Engineer: The target is inverted formin-2 from Spirurina, possibly a single domain of it: MEEIDDQLVTEILRCPEKLFPRFLFGADTLKTVELLNRLISLSNGYDTVIDCLSCWQDIIGANYCLEPVAAELHQSENTELLCECLRLINHLLLYSPNAVSKIRVQHELKGISDNCQ

The starting minibinder is: DDDEEREAIEYFIFVAIILLKLNPNSSTKTIERKFEAVYRVLKERLSPEEAVKVFVKFLDFFDDFRFLRRRRRA

Here is the predicted structure of the unmutated complex.
């Protein structure tokens, strides 16, 4: 998967549980986080991104849905990937649709911080 | 409204500090790469003046967190 276009974005919004895993397996991590950042600003995009992160969590067997992103922030040598990961965290915190969603993201980040070994 | 956005940005900085996991033993290249990434994201959301103010707070945290203070003894 080399390019993120409007058609791909629209299709993932409609069926993230089927199409995001296919994208994830065909793309590098930078493209994956770029897709998530593009999705989050769209109508119903926030919940779609959460679903995608849950799929990603399940695929790698992580304890928190944000662990793949946190791992890149810790270990990546690619400035562009660091930027995309930080951008995603910022978007998740700033554009939460309600207090419950915001608290859930904060709880994920605290859990990752506390359990990071 | 402005207060909520300000609080969210401050929380973002706190979270970035935790997840980037910089320490006194991090290489200069690693420090520069992570600082650059933080500053670039701040510039996307804030005016140039505000981005600099927030970034300086971020740098001050590292200075207070023992990252740079160990050098002032000399």
């Amino acid at each position: 998967m080399e390019e993120i276009d409007d058609q791909l974005v629209t299709e993932i919004l409609r069926c993230p549980e089927k199409l995001f895993p296919r994208f994830l397996f065909g793309a590098d991590t930078l493209k994956t986080v770029e897709l998530l950042n593009r999705l989050i600003s769209l109508s119903n995009g926030y919940d779609t991104v959460i679903d995608c992160l849950s799929c990603w969590q399940d695929i790698i067997g992580a304890n928190y849905c944000l662990e793949p992103v946190a791992a890149e922030l810790h270990q990546s040598e690619n400035t562009e990937l660091l930027c995309e990961c930080l951008r995603l965290i910022n978007h998740l915190l700033l554009y939460s649709p309600n207090a419950v969603s915001k608290i859930r993201v904060q709880h994920e980040l605290k859990g990752i911080s506390d359990n990071c070994q | 409204d402005d207060d909520e956005e300000r609080e969210a940005i401050e929380y973002f900085i706190f979270v970035a500090i935790i997840l980037l996991k910089l320490n006194p033993n991090s290489s200069t290249k690693t420090i520069e790469r992570k600082f650059e990434a933080v500053y670039r994201v701040l510039k996307e959301r804030l005016s140039p003046e505000e981005a600099v103010k927030v970034f300086v707070k971020f740098l001050d945290f590292f200075d207070d967190f023992r990252f740079l203070r160990r050098r002032r003894r000399a």

All structures and changes in binding here are predicted, not measured.

Step 1 mutates the binder's phenylalanine 12 to methionine and valine 41 to leucine. Is this variant a stronger binder?

Analyst: No, it's predicted to be far weaker. In the starting design, Phe12 rests against target Leu86 and Asn90, and Val41 against target Cys83, Leu86 and Arg87. The variant has no reliable pose. Reshaping two side chains around Leu86 may spoil the fit, but neither can be blamed individually.

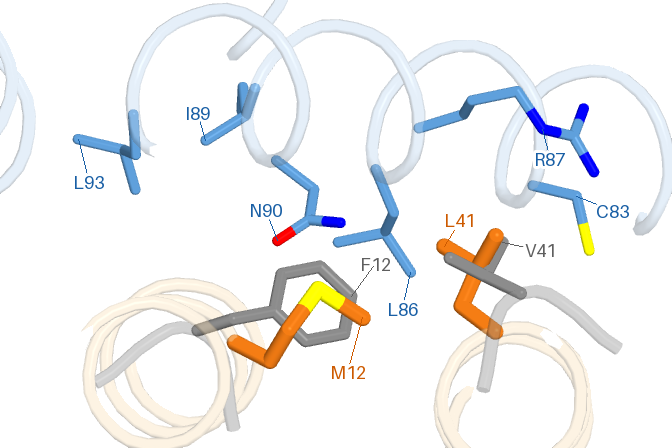
Valine 41 to leucine and phenylalanine 12 to methionine near target Cys83, Leu86 and Asn90, with old side chains gray, new ones orange and target residues blue. In every panel, a dashed line is a polar contact in that particular model; the description keeps to bonds found in a majority of the models.

Engineer: What's the expected outcome of alanine 8 to histidine, valine 38 to alanine and glutamate 44 to arginine?

Analyst: Likely much impaired relative to the baseline, still the starting design. Binder Ala8 touches target Leu94, Val38 meets target Leu86, and Glu44 forms a salt bridge with target Arg87. The variant's placement is uncertain, but an arginine facing Arg87 would plausibly turn attraction into repulsion.

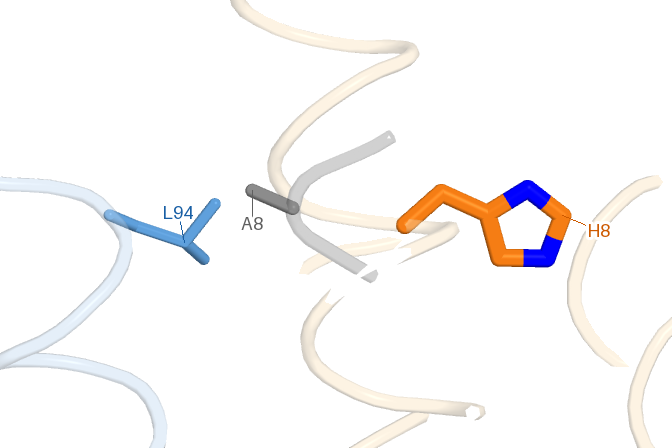
Alanine 8 to histidine beside target Leu94, with the variant laid onto the earlier pose.

Engineer: How would tyrosine 11 to asparagine, isoleucine 17 to valine, arginine 45 to tyrosine and valine 56 to alanine change engagement?

Analyst: They strengthen predicted engagement, giving a new baseline. On the binder's second helix, Arg45 contacts target Leu94 and Tyr95, whereas Tyr45 lies against target His91 and hydrogen-bonds to it. That pairing may help. On the first helix, Asn11 only grazes target Leu93 and Gln106, where tyrosine sat firmly. Positions 17 and 56 make no lasting target contact.

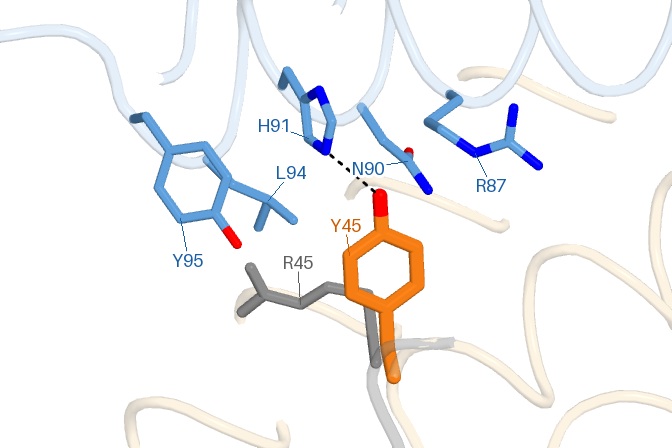
Arginine 45 to tyrosine near target His91, Leu94 and Tyr95.

Engineer: Any binding benefit from isoleucine 18 to valine, lysine 34 to glutamine and glutamate 44 to glutamine?

Analyst: None. The set is a large predicted liability. Binder Gln44 still hydrogen-bonds to target Arg87, but the charge pairing is gone, which may be the cost. Binder position 34 moves its hydrogen bond from the backbone of target His74 to that of Leu73. Position 18 is marginal with either side chain.

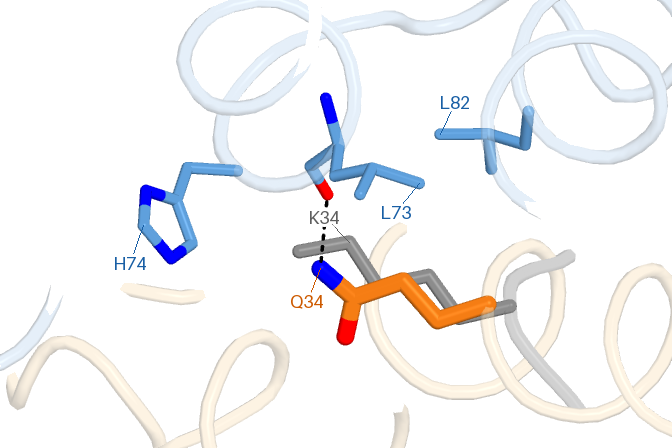
Lysine 34 to glutamine near target Leu73, His74 and Leu82.

Engineer: Is glutamate 5 to isoleucine with valine 38 to leucine better, worse or a tie?

Analyst: Better, by prediction, so both carry forward. Binder Val38 only brushes target Leu86, while the longer leucine settles against it, probably burying more nonpolar surface. Position 5 stays off the target. The pose also shifts, bringing binder Phe14 onto target Gln106 and Leu109 and letting Asn11 hydrogen-bond to target Lys102.

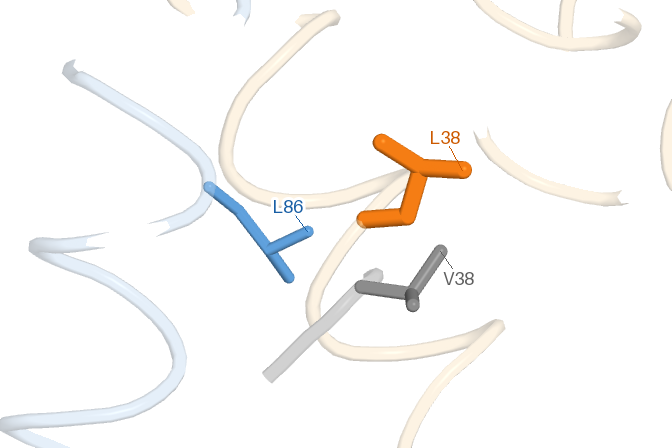
Valine 38 to leucine beside target Leu86.

Engineer: Do valine 15 to isoleucine, leucine 20 to isoleucine and asparagine 25 to histidine leave affinity intact?

Analyst: Predicted affinity actually increases, and this becomes the baseline. Binder Val15 skims target Leu86, Ile89 and Leu93. Isoleucine, one carbon larger, makes solid contact with the latter two, a good match for that greasy patch. Positions 20 and 25 don't engage the target, so Ile15 is the likeliest contributor, though it isn't isolated.

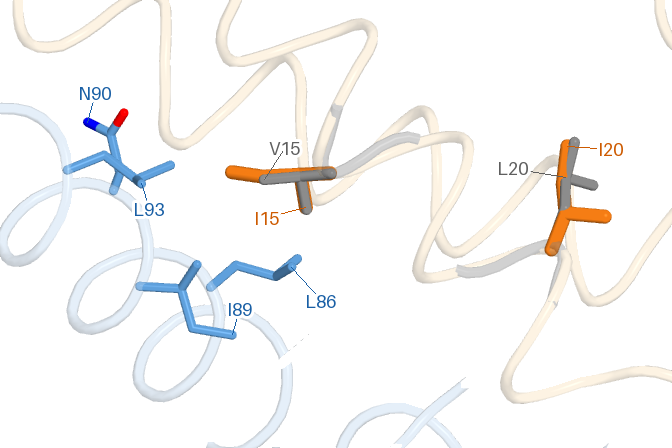
Valine 15 to isoleucine and leucine 20 to isoleucine, with target Leu86, Ile89, Asn90 and Leu93.

Engineer: Does the binder get stronger with glutamate 7 to aspartate, leucine 22 to glycine and asparagine 23 to glutamine?

Analyst: No, it's predicted to be much weaker. Binder Leu22 nestles among target Leu73, Ile112 and Ser113, with its backbone bonded to His74. Glycine has no side chain to fill that space, which may explain why the pose shifts. Binder Gln23 keeps a hydrogen bond to target His74 but loses the one to Leu73, and Asp7 gives up target Leu94.

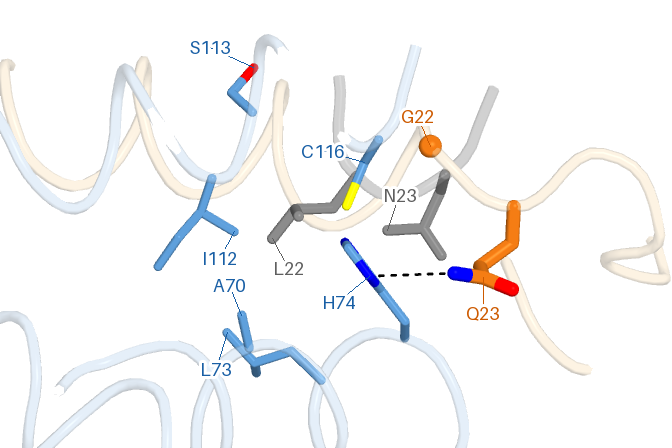
Leucine 22 to glycine and asparagine 23 to glutamine near target Leu73, His74, Ile112 and Ser113.

Engineer: What should we expect from glutamate 7 to glutamine, lysine 21 to leucine and leucine 22 to methionine?

Analyst: Binding is likely far poorer than the baseline's. Binder Lys21 forms a salt bridge with target Asp114, which leucine cannot do, and Leu21 loses touch with the target. The pose moves, Met22 meets target Gln117 instead of the leucine's niche, and Gln7 leaves target Leu94. Hydrophobicity alone seems insufficient at this end of the first helix.

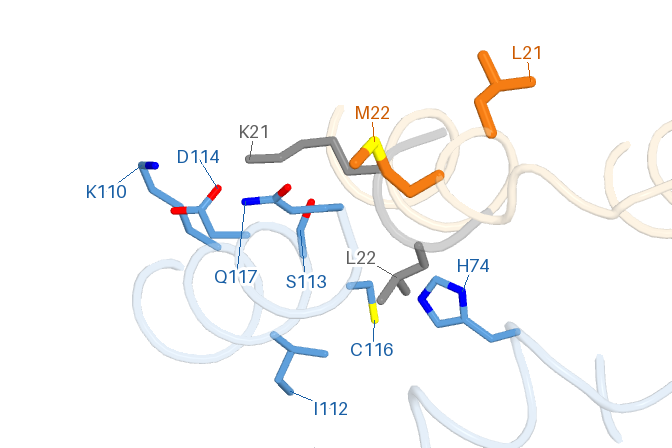
Leucine 22 to methionine and lysine 21 to leucine near target Ile112, Ser113, Asp114 and Gln117.

Engineer: How would isoleucine 13 to leucine and lysine 29 to glutamate affect engagement?

Analyst: Predicted engagement is about unchanged, so the baseline stays. Neither position holds a contact with the target before or after, which probably explains why even a charge reversal is tolerated.

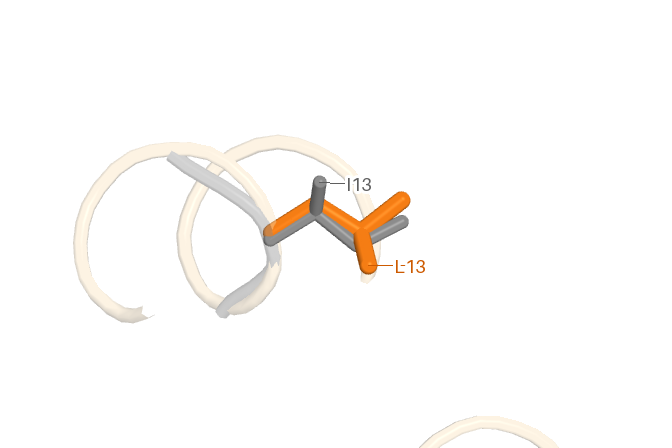
Isoleucine 13 to leucine, with no target residue close enough to draw.

Engineer: Any benefit from leucine 19 to asparagine, leucine 22 to proline and tyrosine 45 to phenylalanine?

Analyst: None, they're predicted to do considerable harm. The pose shifts, and binder Pro22 loses all of the leucine's contacts. Proline also tends to disrupt helices. Asn19 puts a polar group against target Leu73 and Leu109, and Phe45 still touches target His91 but lacks the hydroxyl to bond with it. Any of these could contribute.

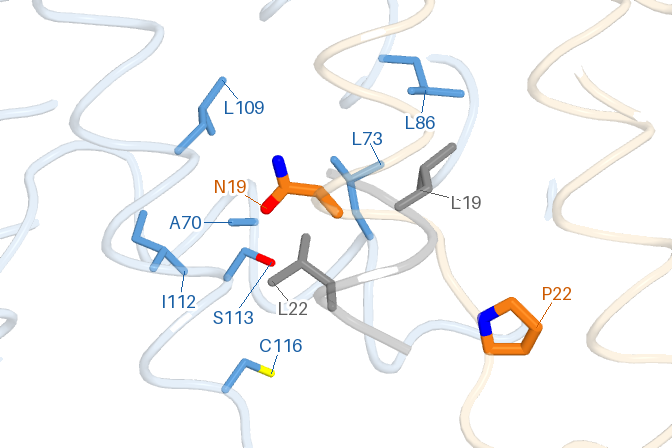
Leucine 19 to asparagine and leucine 22 to proline near target Leu73, Leu86, Leu109 and Ile112.

Engineer: How would you tag glutamate 7 to arginine, leucine 42 to isoleucine and lysine 53 to glutamate: better, worse or tie?

Analyst: Better in the predictions, and all three join the baseline. The mutated residues' contacts don't explain it: position 7 lets go of target Leu94, position 42 leaves target Asn90, and 53 touches nothing on the target. The gain may be indirect, since binder Phe12 and Ile15 now meet Asn90, and Asn11 regains a hydrogen bond to target Lys102.

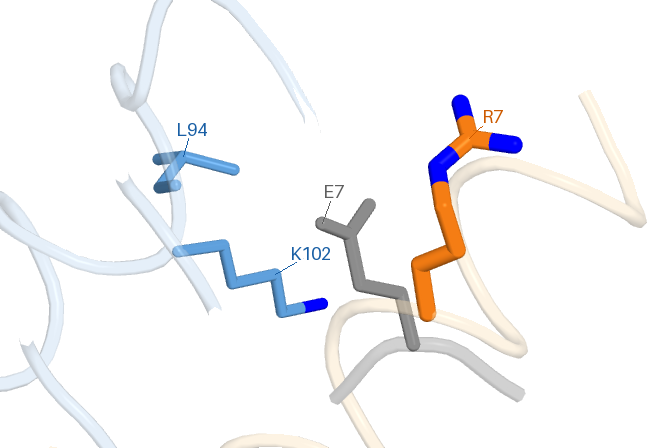
Glutamate 7 to arginine near target Leu94 and Lys102.

Engineer: Does affinity survive asparagine 11 to phenylalanine, leucine 38 to tyrosine and arginine 40 to leucine?

Analyst: No, predicted affinity drops sharply. Binder Phe11 touches target Leu93, Leu94 and Lys102 but cannot keep the hydrogen bond to that lysine. Tyr38 still meets target Leu86, perhaps with too much bulk, and Leu40 scarcely reaches target Cys83, which the arginine lay against.

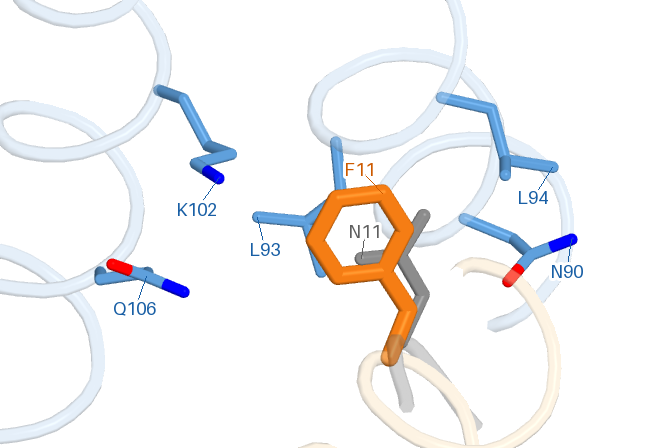
Asparagine 11 to phenylalanine near target Leu93, Leu94 and Lys102.

Engineer: Is the variant with isoleucine 18 to valine and threonine 30 to isoleucine a stronger binder?

Analyst: No, it's predicted to bind about as well, and the baseline holds. Binder Val18 keeps target Leu109 but loses Lys110, suggesting that the second contact is dispensable. Position 30 stays clear of the target.

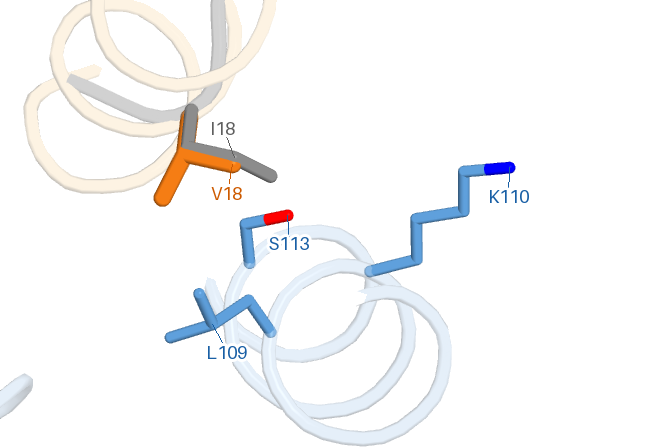
Isoleucine 18 to valine near target Leu109, Lys110 and Ser113.

Engineer: What's expected of aspartate 1 to serine with asparagine 11 to aspartate?

Analyst: Likely comparable to the baseline, so neither is kept. Binder Asp11 stays against target Leu93 and turns the hydrogen bond with Lys102 into a salt bridge. The added charge may gain little because it is also costlier to strip of water. Position 1 makes no stable target contact.

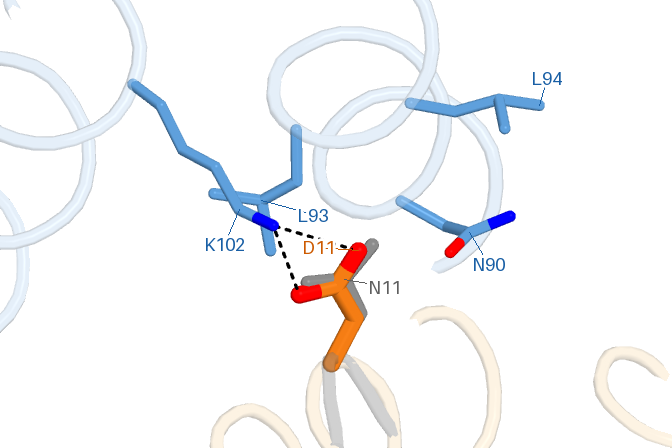
Asparagine 11 to aspartate near target Leu93 and Lys102.

Engineer: How does engagement respond to phenylalanine 12 to alanine, leucine 22 to isoleucine, asparagine 23 to histidine and leucine 38 to isoleucine?

Analyst: It weakens greatly in the prediction, and the pose shifts. Binder Ala12 and Ile38 still meet target Asn90 and Leu86, respectively. However, Ile22 loses the leucine's contacts, and His23 loses the bond to the backbone of target Leu73. Isoleucine branches closer to the backbone than leucine, so shape may matter at 22.

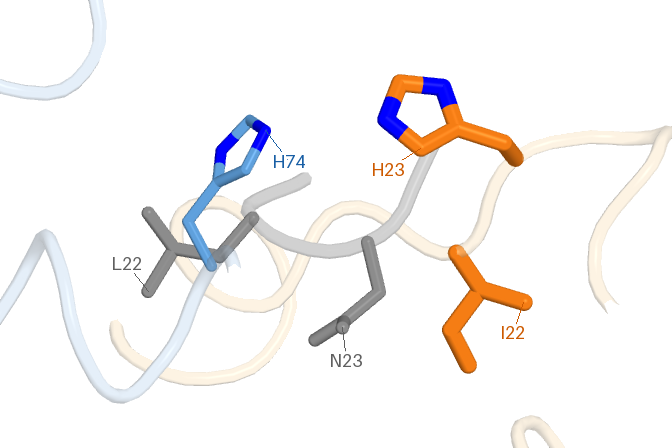
Leucine 22 to isoleucine and asparagine 23 to histidine near target His74, with the old binder laid onto the new pose.

Engineer: Any benefit from combining aspartate 1 to serine, isoleucine 18 to valine and threonine 30 to isoleucine?

Analyst: No predicted benefit and no harm, so the baseline stays. Binder Val18 again keeps target Leu109 and gives up Lys110, while positions 1 and 30 remain off the interface.

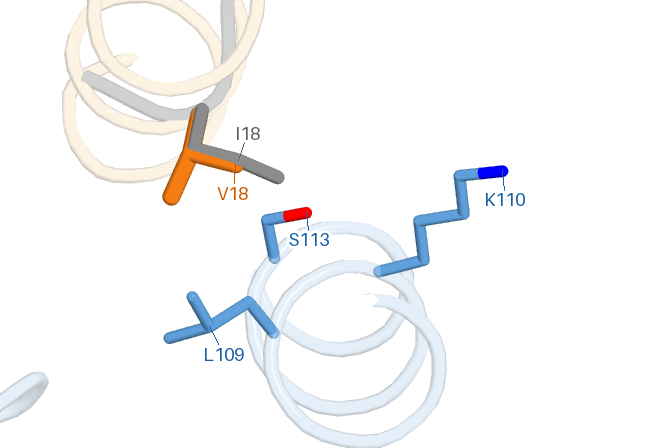
Isoleucine 18 to valine beside target Leu109, Lys110 and Ser113.

Engineer: Which design comes out best overall?

Analyst: The one from step 11, which also carries the mutations of steps 3, 5 and 6. It is predicted to bind far better than the start, with a confidently modelled interface. Its sequence is: DDDEIRRAIENFIFIAVILIKLNPHSSTKTIERKFEALYRVIKEYLSPEEAVEVFAKFLDFFDDFRFLRRRRRA

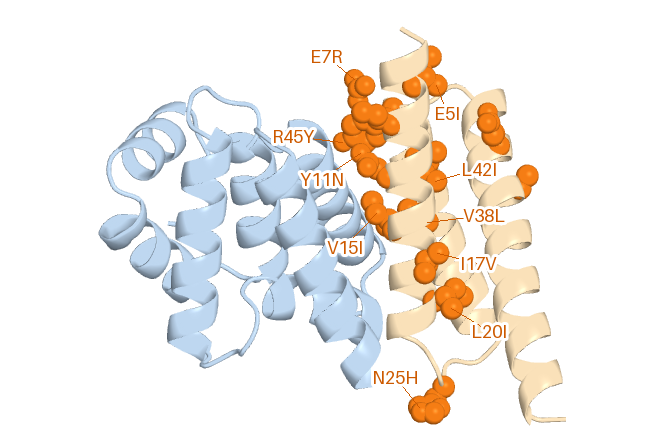
The final complex, with the target pale blue, the binder pale orange and side chains that differ from the start as orange spheres.

Engineer: What does this target want from a binder?

Analyst: The predictions favor well-fitted nonpolar side chains on two helices, though grouped mutations leave individual credit uncertain. Binder Ile15 covers target Ile89 and Leu93, Leu38 and Val41 cover Leu86, Phe14 and an isoleucine or valine at 18 cover Leu109, and Leu22 sits between Leu73 and Ile112.

Around these, they favor matched polar partners: binder Glu44 for target Arg87, Lys21 for Asp114, Tyr45 for His91, and asparagine or aspartate at 11 for Lys102. Binder Asn23 and Lys34 bond to the target backbone around Leu73.

They argue against replacing Leu22, removing the negative charge at 44, or putting an aromatic at 11 or 38. Every step that introduces one of those changes is predicted to bind far worse.